The target is Acr from Lentilactobacillus, possibly a single domain of it: MKLYFNELKDYSSNRPLEINETIDVKQQLLQRFPDQVLNASEFKISGVAFTDKGDVVTSLHVEGTLTVPSTRSLKPVDLPVDFQMDEIYVNSKAAEQRYDDEEAVFMVNEDGKIDIDNAVTENIVLQIPMIVLSSDEIAGNEEMPKGNDWEVLSSEEFQKRQEDTKKVDPRLAKLSQFFDDSED

The starting binder is an 89-residue minibinder: GITEITYKVDGKTVILTIDLDKDTIELSEPAPNEDFRPFLEYFVKLTRRWKSLLGDNIEVYVNEDKDIVVEADNGEALYFNLKGGITVQ

Backbone model:
Amino acid sequence: MKLYFNELKDYSSNRPLEINETIDVKQQLLQRFPDQVLNASEFKISGVAFTDKGDVVTSLHVEGTLTVPSTRSLKPVDLPVDFQMDEIYVNSKAAEQRYDDEEAVFMVNEDGKIDIDNAVTENIVLQIPMIVLSSDEIAGNEEMPKGNDWEVLSSEEFQKRQEDTKKVDPRLAKLSQFFDDSED
Amino acid sequence: GITEITYKVDGKTVILTIDLDKDTIELSEPAPNEDFRPFLEYFVKLTRRWKSLLGDNIEVYVNEDKDIVVEADNGEALYFNLKGGITVQ
């Protein structure tokens, strides 16, 4: 889905262009973000676009489902995608200076083209949490990968192992601290 | 930066080279045994997953216990403990 500055000239905040579209950005998500995205649904886009003081404003609601690897086990986790994106598009450097750094402002090329598929794709990826766990992992029902000669510990498991060492004998735990600090 | 981890598997020396700036993780040789292959597959996929989410805000290093640690700036970390025939140097 694409919008153009020329097409939006007659639309204002009082009489906006209404948007209600279904877009398929799965291939773009998989190609650009292969380490973050395993699968995606189509996305429903609803909202408005209009011109304000020569700038284009979009206010869009995005709905769908994204499948991402768990940040722990790498197993597939389905994430609901449901968010609002408000963006401002400008066609000159002078217009860009009207907005502060906290606003989502984007310079368009000479053709005045706004690629909504690209904007939505990038905003979808920004919705992915830094920590993504399956319900089994949250419940503690998922084992970390391991082999005969290797294992993986979370920060919690690592700290628990360190605490159990100190609980064996508090006097030995103090001596152990000295040896660890001395790097011997 | 580049991180190199040297270890011995079944008497052979293998070097794991991690360059987070170039987004590369390489072995000096193919996976030396079947136990080591799942470790490498998981380690590479996890590290790339975290790098893709966090950019420059992750670090890979070897701690004093000889664990390979993948750590984020927010303090989240995973500790890869290598025992037995696999030794981190």

The binder's sixth strand pairs with the target strand around Trp150 to Leu153. Its first helix runs from target Trp150, past the Thr71 to Leu74 stretch, to target Met130 and Gln36. All structures and outcomes here are computed, with nothing measured in a laboratory.

## Design 1: F39W and E76L

The F39W and E76L variant is predicted to bind worse than the start, which remains the current lead. Binder Trp39 meets target Trp150 as phenylalanine did, and binder Leu76 gains target Thr71. However, binder Tyr42 and Leu53 lose packing against target Arg72 and Ile128, respectively, which may outweigh the gains.

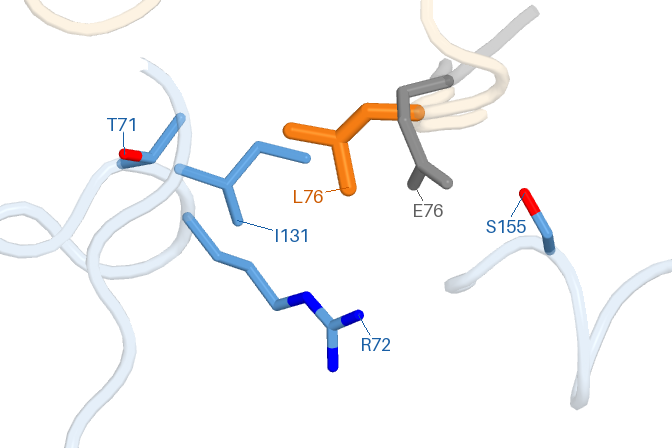
E76L near target Thr71, Arg72 and Ile131, with the old side chain gray, the new one orange and target residues blue. Here and below, any dashes link polar atoms that lie close in one sampled model; a bond that most other predictions lack is treated as absent in the text.

## Design 2: K45Q and L54Y

When K45Q and L54Y enter the current lead, predicted binding improves, and both are carried forward. Binder Tyr54 keeps leucine's contact with target Met130 and adds a hydrogen bond to its backbone. Binder Gln45 only grazes target Leu74, where lysine rested. Nearby, binder Ser52 now hydrogen-bonds to target Gln36, and binder Leu53 shifts from target Ile128 to Met130. The tyrosine hydroxyl plausibly helps, though neither change is tested alone.

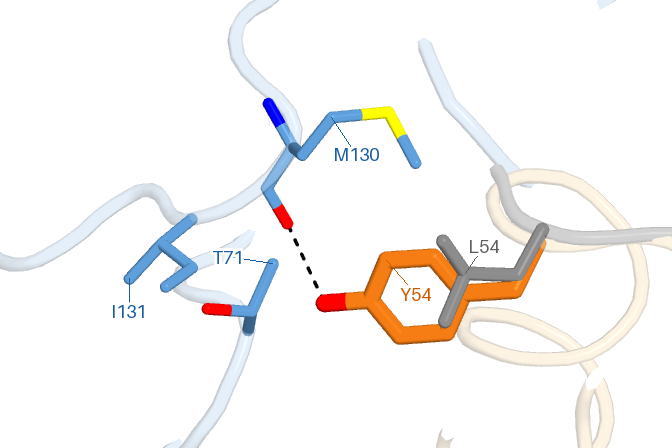
L54Y beside target Thr71, Met130 and Ile131.

## Design 3: W50G and L78R

If W50G and L78R are introduced, binding is expected to weaken sharply. Glycine removes binder Trp50's hydrogen bond to the target Thr71 backbone and may loosen the helix. Binder Arg78 adds contact with target Met144 but brings positive charge near target Arg72. Binder Tyr42 and Tyr54 also lose their bonds to the target backbone.

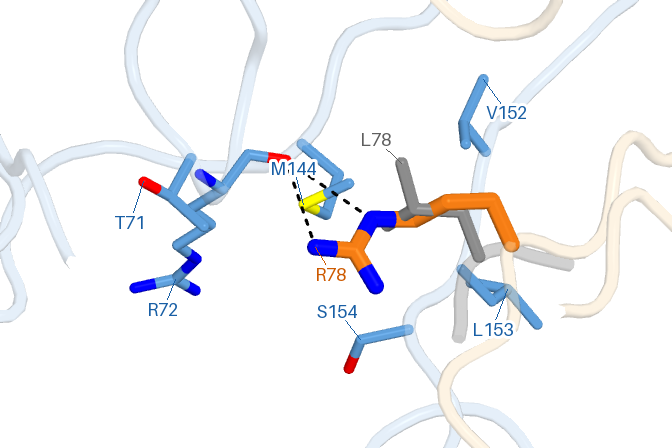
L78R among target Arg72, Met144 and Val152.

## Design 4: Y54F and A77S

For the Y54F and A77S variant, modelled binding is weaker. Binder Phe54 touches target Met130 and Ile131 but lacks the hydroxyl that bonded to the backbone. Binder position 77 also loses its backbone hydrogen bond to target Ser155. Either loss could matter.

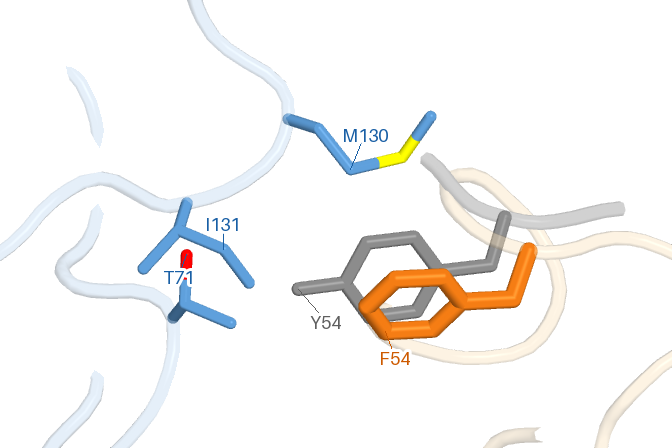
Y54F beside target Met130 and Ile131.

## Design 5: L46E and F80L

When L46E and F80L are introduced, predicted binding declines steeply. In the current lead, binder Leu46 lies against target Leu74, and binder Phe80 against target Val152. The variant cannot be placed reliably, so its contacts are unknown. Burying a charge and shrinking a hydrophobic side chain are both plausible costs.

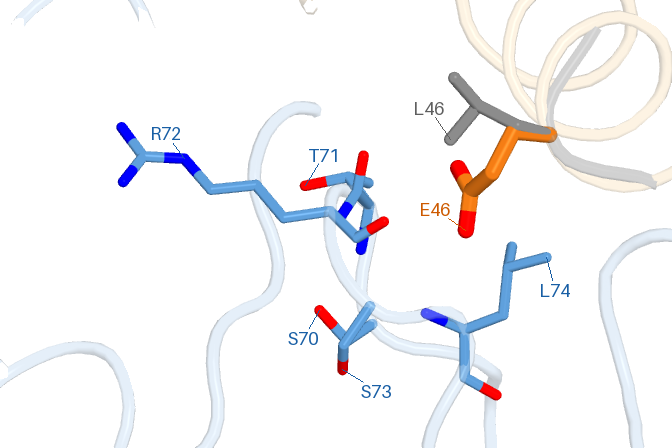
L46E, laid onto the earlier design's pose, near target Ser70 to Leu74.

## Design 6: Y42L and N81H

If the binder takes Y42L and N81H, binding is predicted to be far weaker. Binder Leu42 still reaches target Leu74 and Pro145, but gives up tyrosine's hydrogen bond to the Arg72 backbone and its contacts with Ser73 and Val152. Binder His81 preserves strand pairing with target Glu151, making the missing tyrosine the likelier cause.

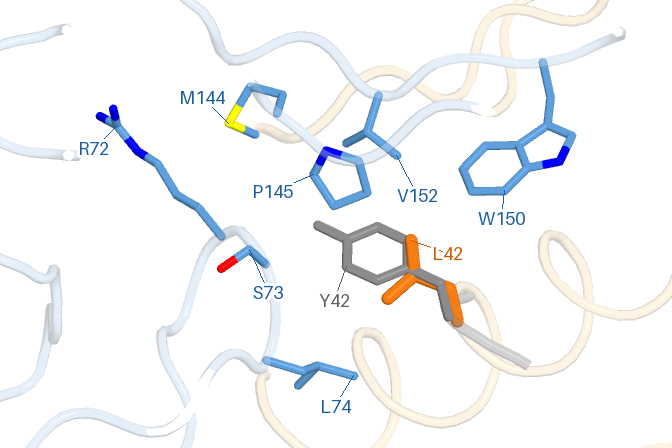
Y42L among target Arg72, Leu74, Pro145 and Trp150.

## Design 7: L40Y and N81V

The L40Y and N81V variant is predicted to bind much like the current lead and is not kept. Binder position 40 makes no lasting target contact with either side chain. Binder Val81 retains the backbone bond to target Glu151 and adds packing against it and Leu153, without evident benefit.

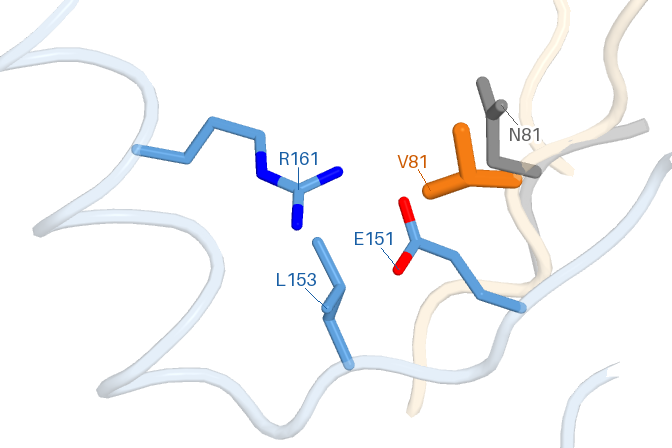
N81V near target Glu151, Leu153 and Arg161.

## Design 8: S52H and Y79I

When S52H and Y79I enter the current lead, computed binding declines. Binder His52 trades serine's hydrogen bond with target Gln36 for contact with target Asp35. Binder Ile79 keeps the strand pairing and touches target Phe158, but loses side-chain contact with target Leu153. The two effects cannot be separated.

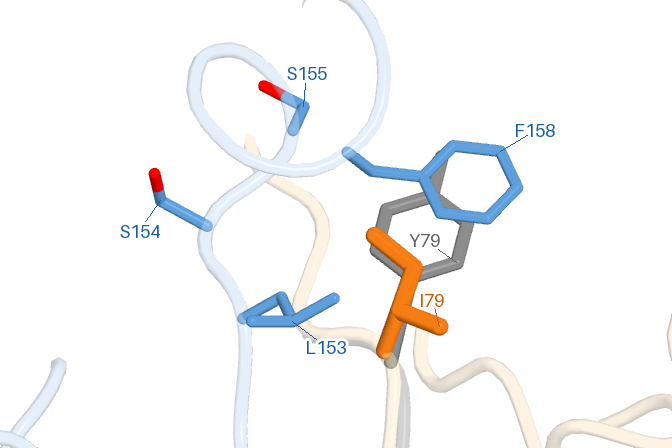
Y79I beside target Leu153 and Phe158.

## Design 9: R48Y and L78F

If R48Y and L78F are introduced, binding is expected to weaken greatly. Binder position 48 only brushes target Asp35 either way. Binder Phe78 reaches beyond target Val152 to Thr71, Arg72 and Met144, while binder Trp50 loses its bond to the target Thr71 backbone. The larger ring may crowd this region.

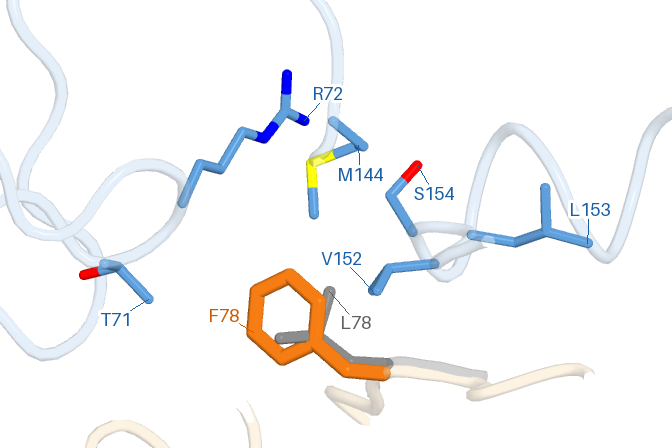
L78F among target Thr71, Arg72, Met144 and Val152.

## Design 10: D35F and Y42W

For the D35F and Y42W variant, predicted binding is far worse. Binder Phe35 cannot make aspartate's hydrogen bonds to the backbone of target Asn148 and Asp149. Binder Trp42 still lies against target Leu74 and Pro145 but loses the bond to the Arg72 backbone. Aromatic bulk appears a poor substitute for these polar contacts.

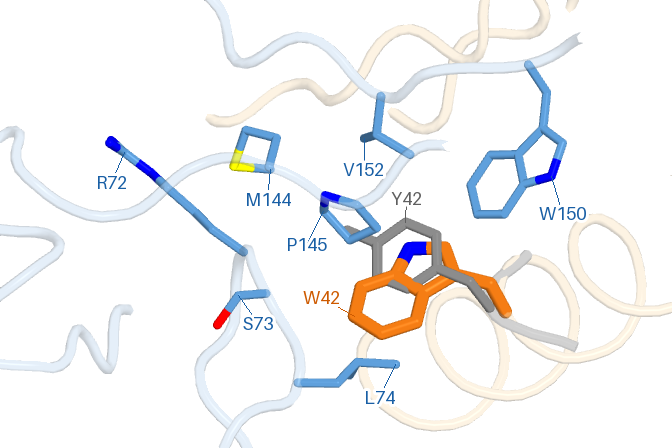
Y42W among target Arg72, Leu74, Pro145 and Trp150.

## Design 11: D35L and Y79Q

When D35L and Y79Q are introduced, modelled binding drops. Leucine removes binder Asp35's like charge beside target Asp149, but also its hydrogen bonds to that loop, which may be worth more. Binder Gln79, like isoleucine before it, stays paired with target Leu153 while losing side-chain contact there.

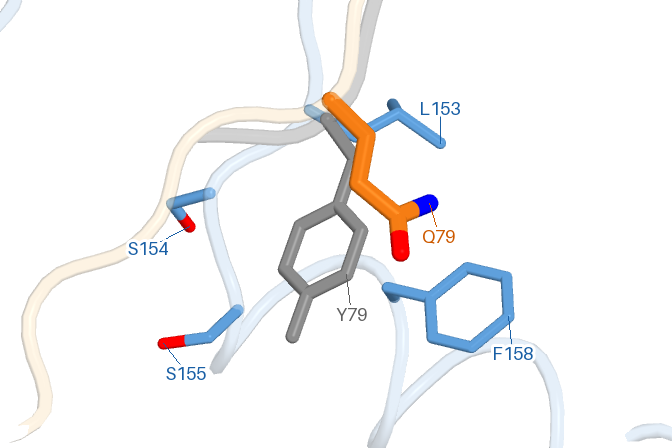
Y79Q beside target Leu153 and Phe158.

## Design 12: P38E and T47I

If the binder takes P38E and T47I, binding is predicted to improve, and this design becomes the current lead. Before and after, binder position 38 only skims target Trp150, and binder position 47 has no persistent target contact, so their own contacts do not explain the gain. Binder Tyr42 and Leu82 newly meet target Trp150. Replacing proline and threonine may let the helix settle more favorably.

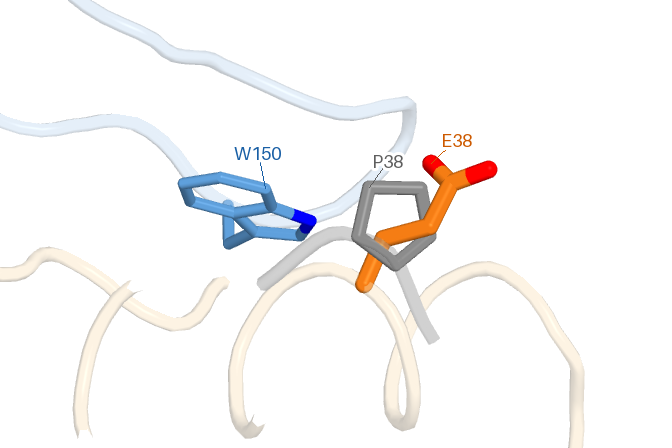
P38E near target Trp150.

## Design 13: N81V and K83G

For the N81V and K83G variant, predicted binding is about the same, and the current lead stays. Binder Val81 adds contact with target Leu153, while binder Gly83 loses lysine's packing against target Asp149. Both keep their backbone hydrogen bonds, which probably matter more here than the side chains.

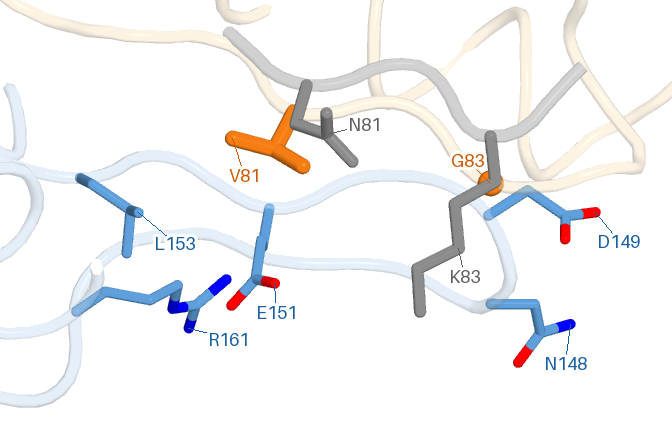
N81V and K83G near target Asp149, Glu151 and Leu153.

## Design 14: N81V and I86F

When N81V and I86F are introduced, computed binding holds steady, and neither is kept. Binder Val81 again meets target Leu153. Binder Phe86 reaches target Asp149 and Trp150, where isoleucine had no stable contact. Extra contact at this edge seems to add little.

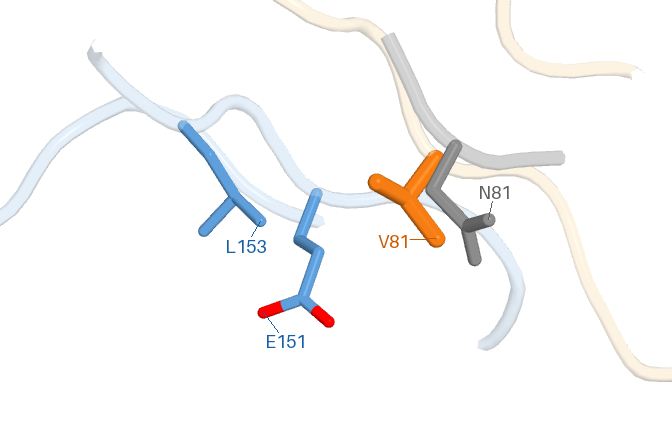
N81V beside target Glu151 and Leu153.

## Design 15: Y54L and N63Y

If Y54L and N63Y are introduced, binding is expected to fall sharply. Binder Leu54 touches target Met130 without bonding to its backbone, and binder Ser52 loses its bond to target Gln36. Binder Tyr63 loses asparagine's glancing contact with target Phe158. This again suggests a role for the binder Tyr54 hydroxyl, though N63Y may contribute.

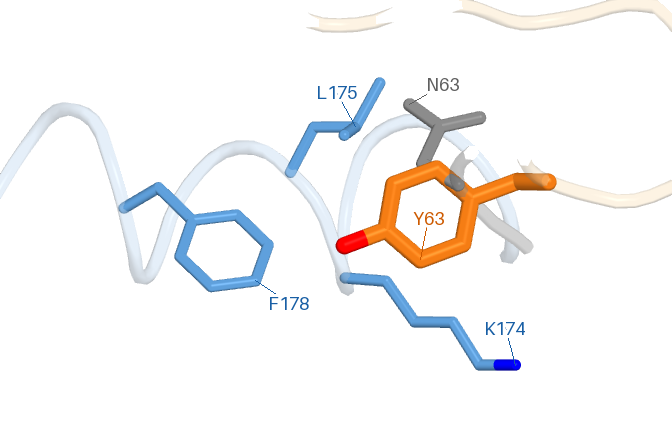
N63Y, with the old binder laid onto the new pose, near target Lys174, Leu175 and Phe178.

## Design 16: Q45Y and R48N

The Q45Y and R48N variant is predicted to bind far worse. Binder Tyr45 rests more fully on target Leu74, but binder Asn48 scarcely reaches target Asp35, which the long, positive arginine contacts in the current lead. Binder Leu53 also leaves target Met130. These modest shifts do not fully explain so large a drop.

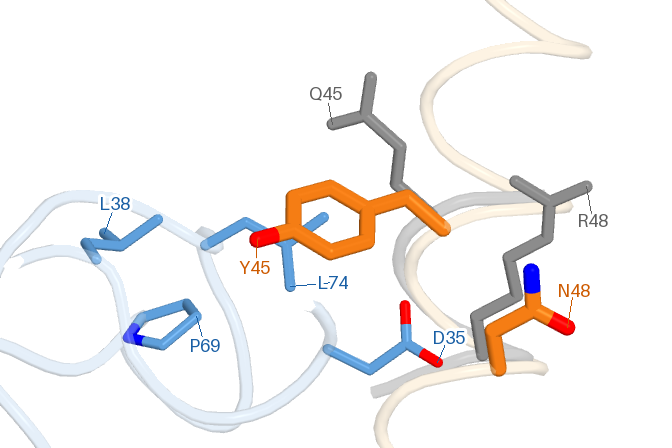
Q45Y and R48N near target Asp35, Pro69 and Leu74.

## Design 17: Y79R and N81Q

When Y79R and N81Q are introduced, predicted binding stays about level, and the current lead stands. Both keep their strand pairing. Binder Arg79 retains contact with target Phe158 but loses packing against Leu153 and Ser155. Binder Gln81 picks up target Leu153, perhaps compensating.

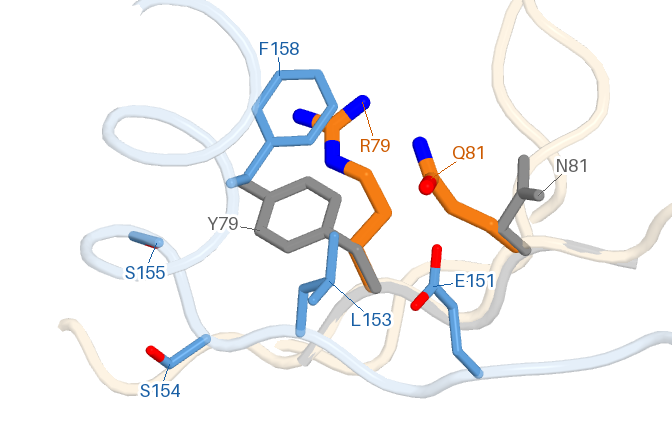
Y79R and N81Q near target Glu151, Leu153 and Phe158.

## The resulting binder

The best overall is design 12, which carries P38E, K45Q, T47I and L54Y and is predicted to bind far better than the start, with a confidently modelled interface: GITEITYKVDGKTVILTIDLDKDTIELSEPAPNEDFREFLEYFVQLIRRWKSLYGDNIEVYVNEDKDIVVEADNGEALYFNLKGGITVQ

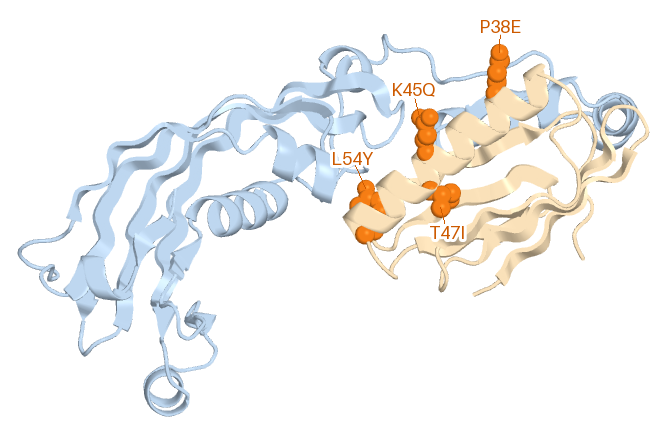
The whole final complex, target pale blue and binder pale orange, with side chains that differ from the start as orange spheres.

The predictions favor a helix whose side chains hydrogen-bond to the target's backbone: binder Asp35 to target Asn148 and Asp149, Tyr42 to target Arg72, Trp50 to target Thr71, and Tyr54 to target Met130. They also favor hydrophobic binder residues at Leu46, Leu78 and Phe80, facing target Leu74 and Val152, along with binder Arg48 near target Asp35, a small polar Ser52 near target Gln36, and the binder pair Glu38 and Ile47.

Along the strand, binder positions 79, 81 and 83 supply backbone pairing and tolerate some side-chain variation. Because changes come in pairs, these single-position preferences remain inferences. The predictions argue against charge at binder position 46, glycine at 50, larger residues at 78, and trading the helix's hydrogen bonds for hydrophobic contact alone.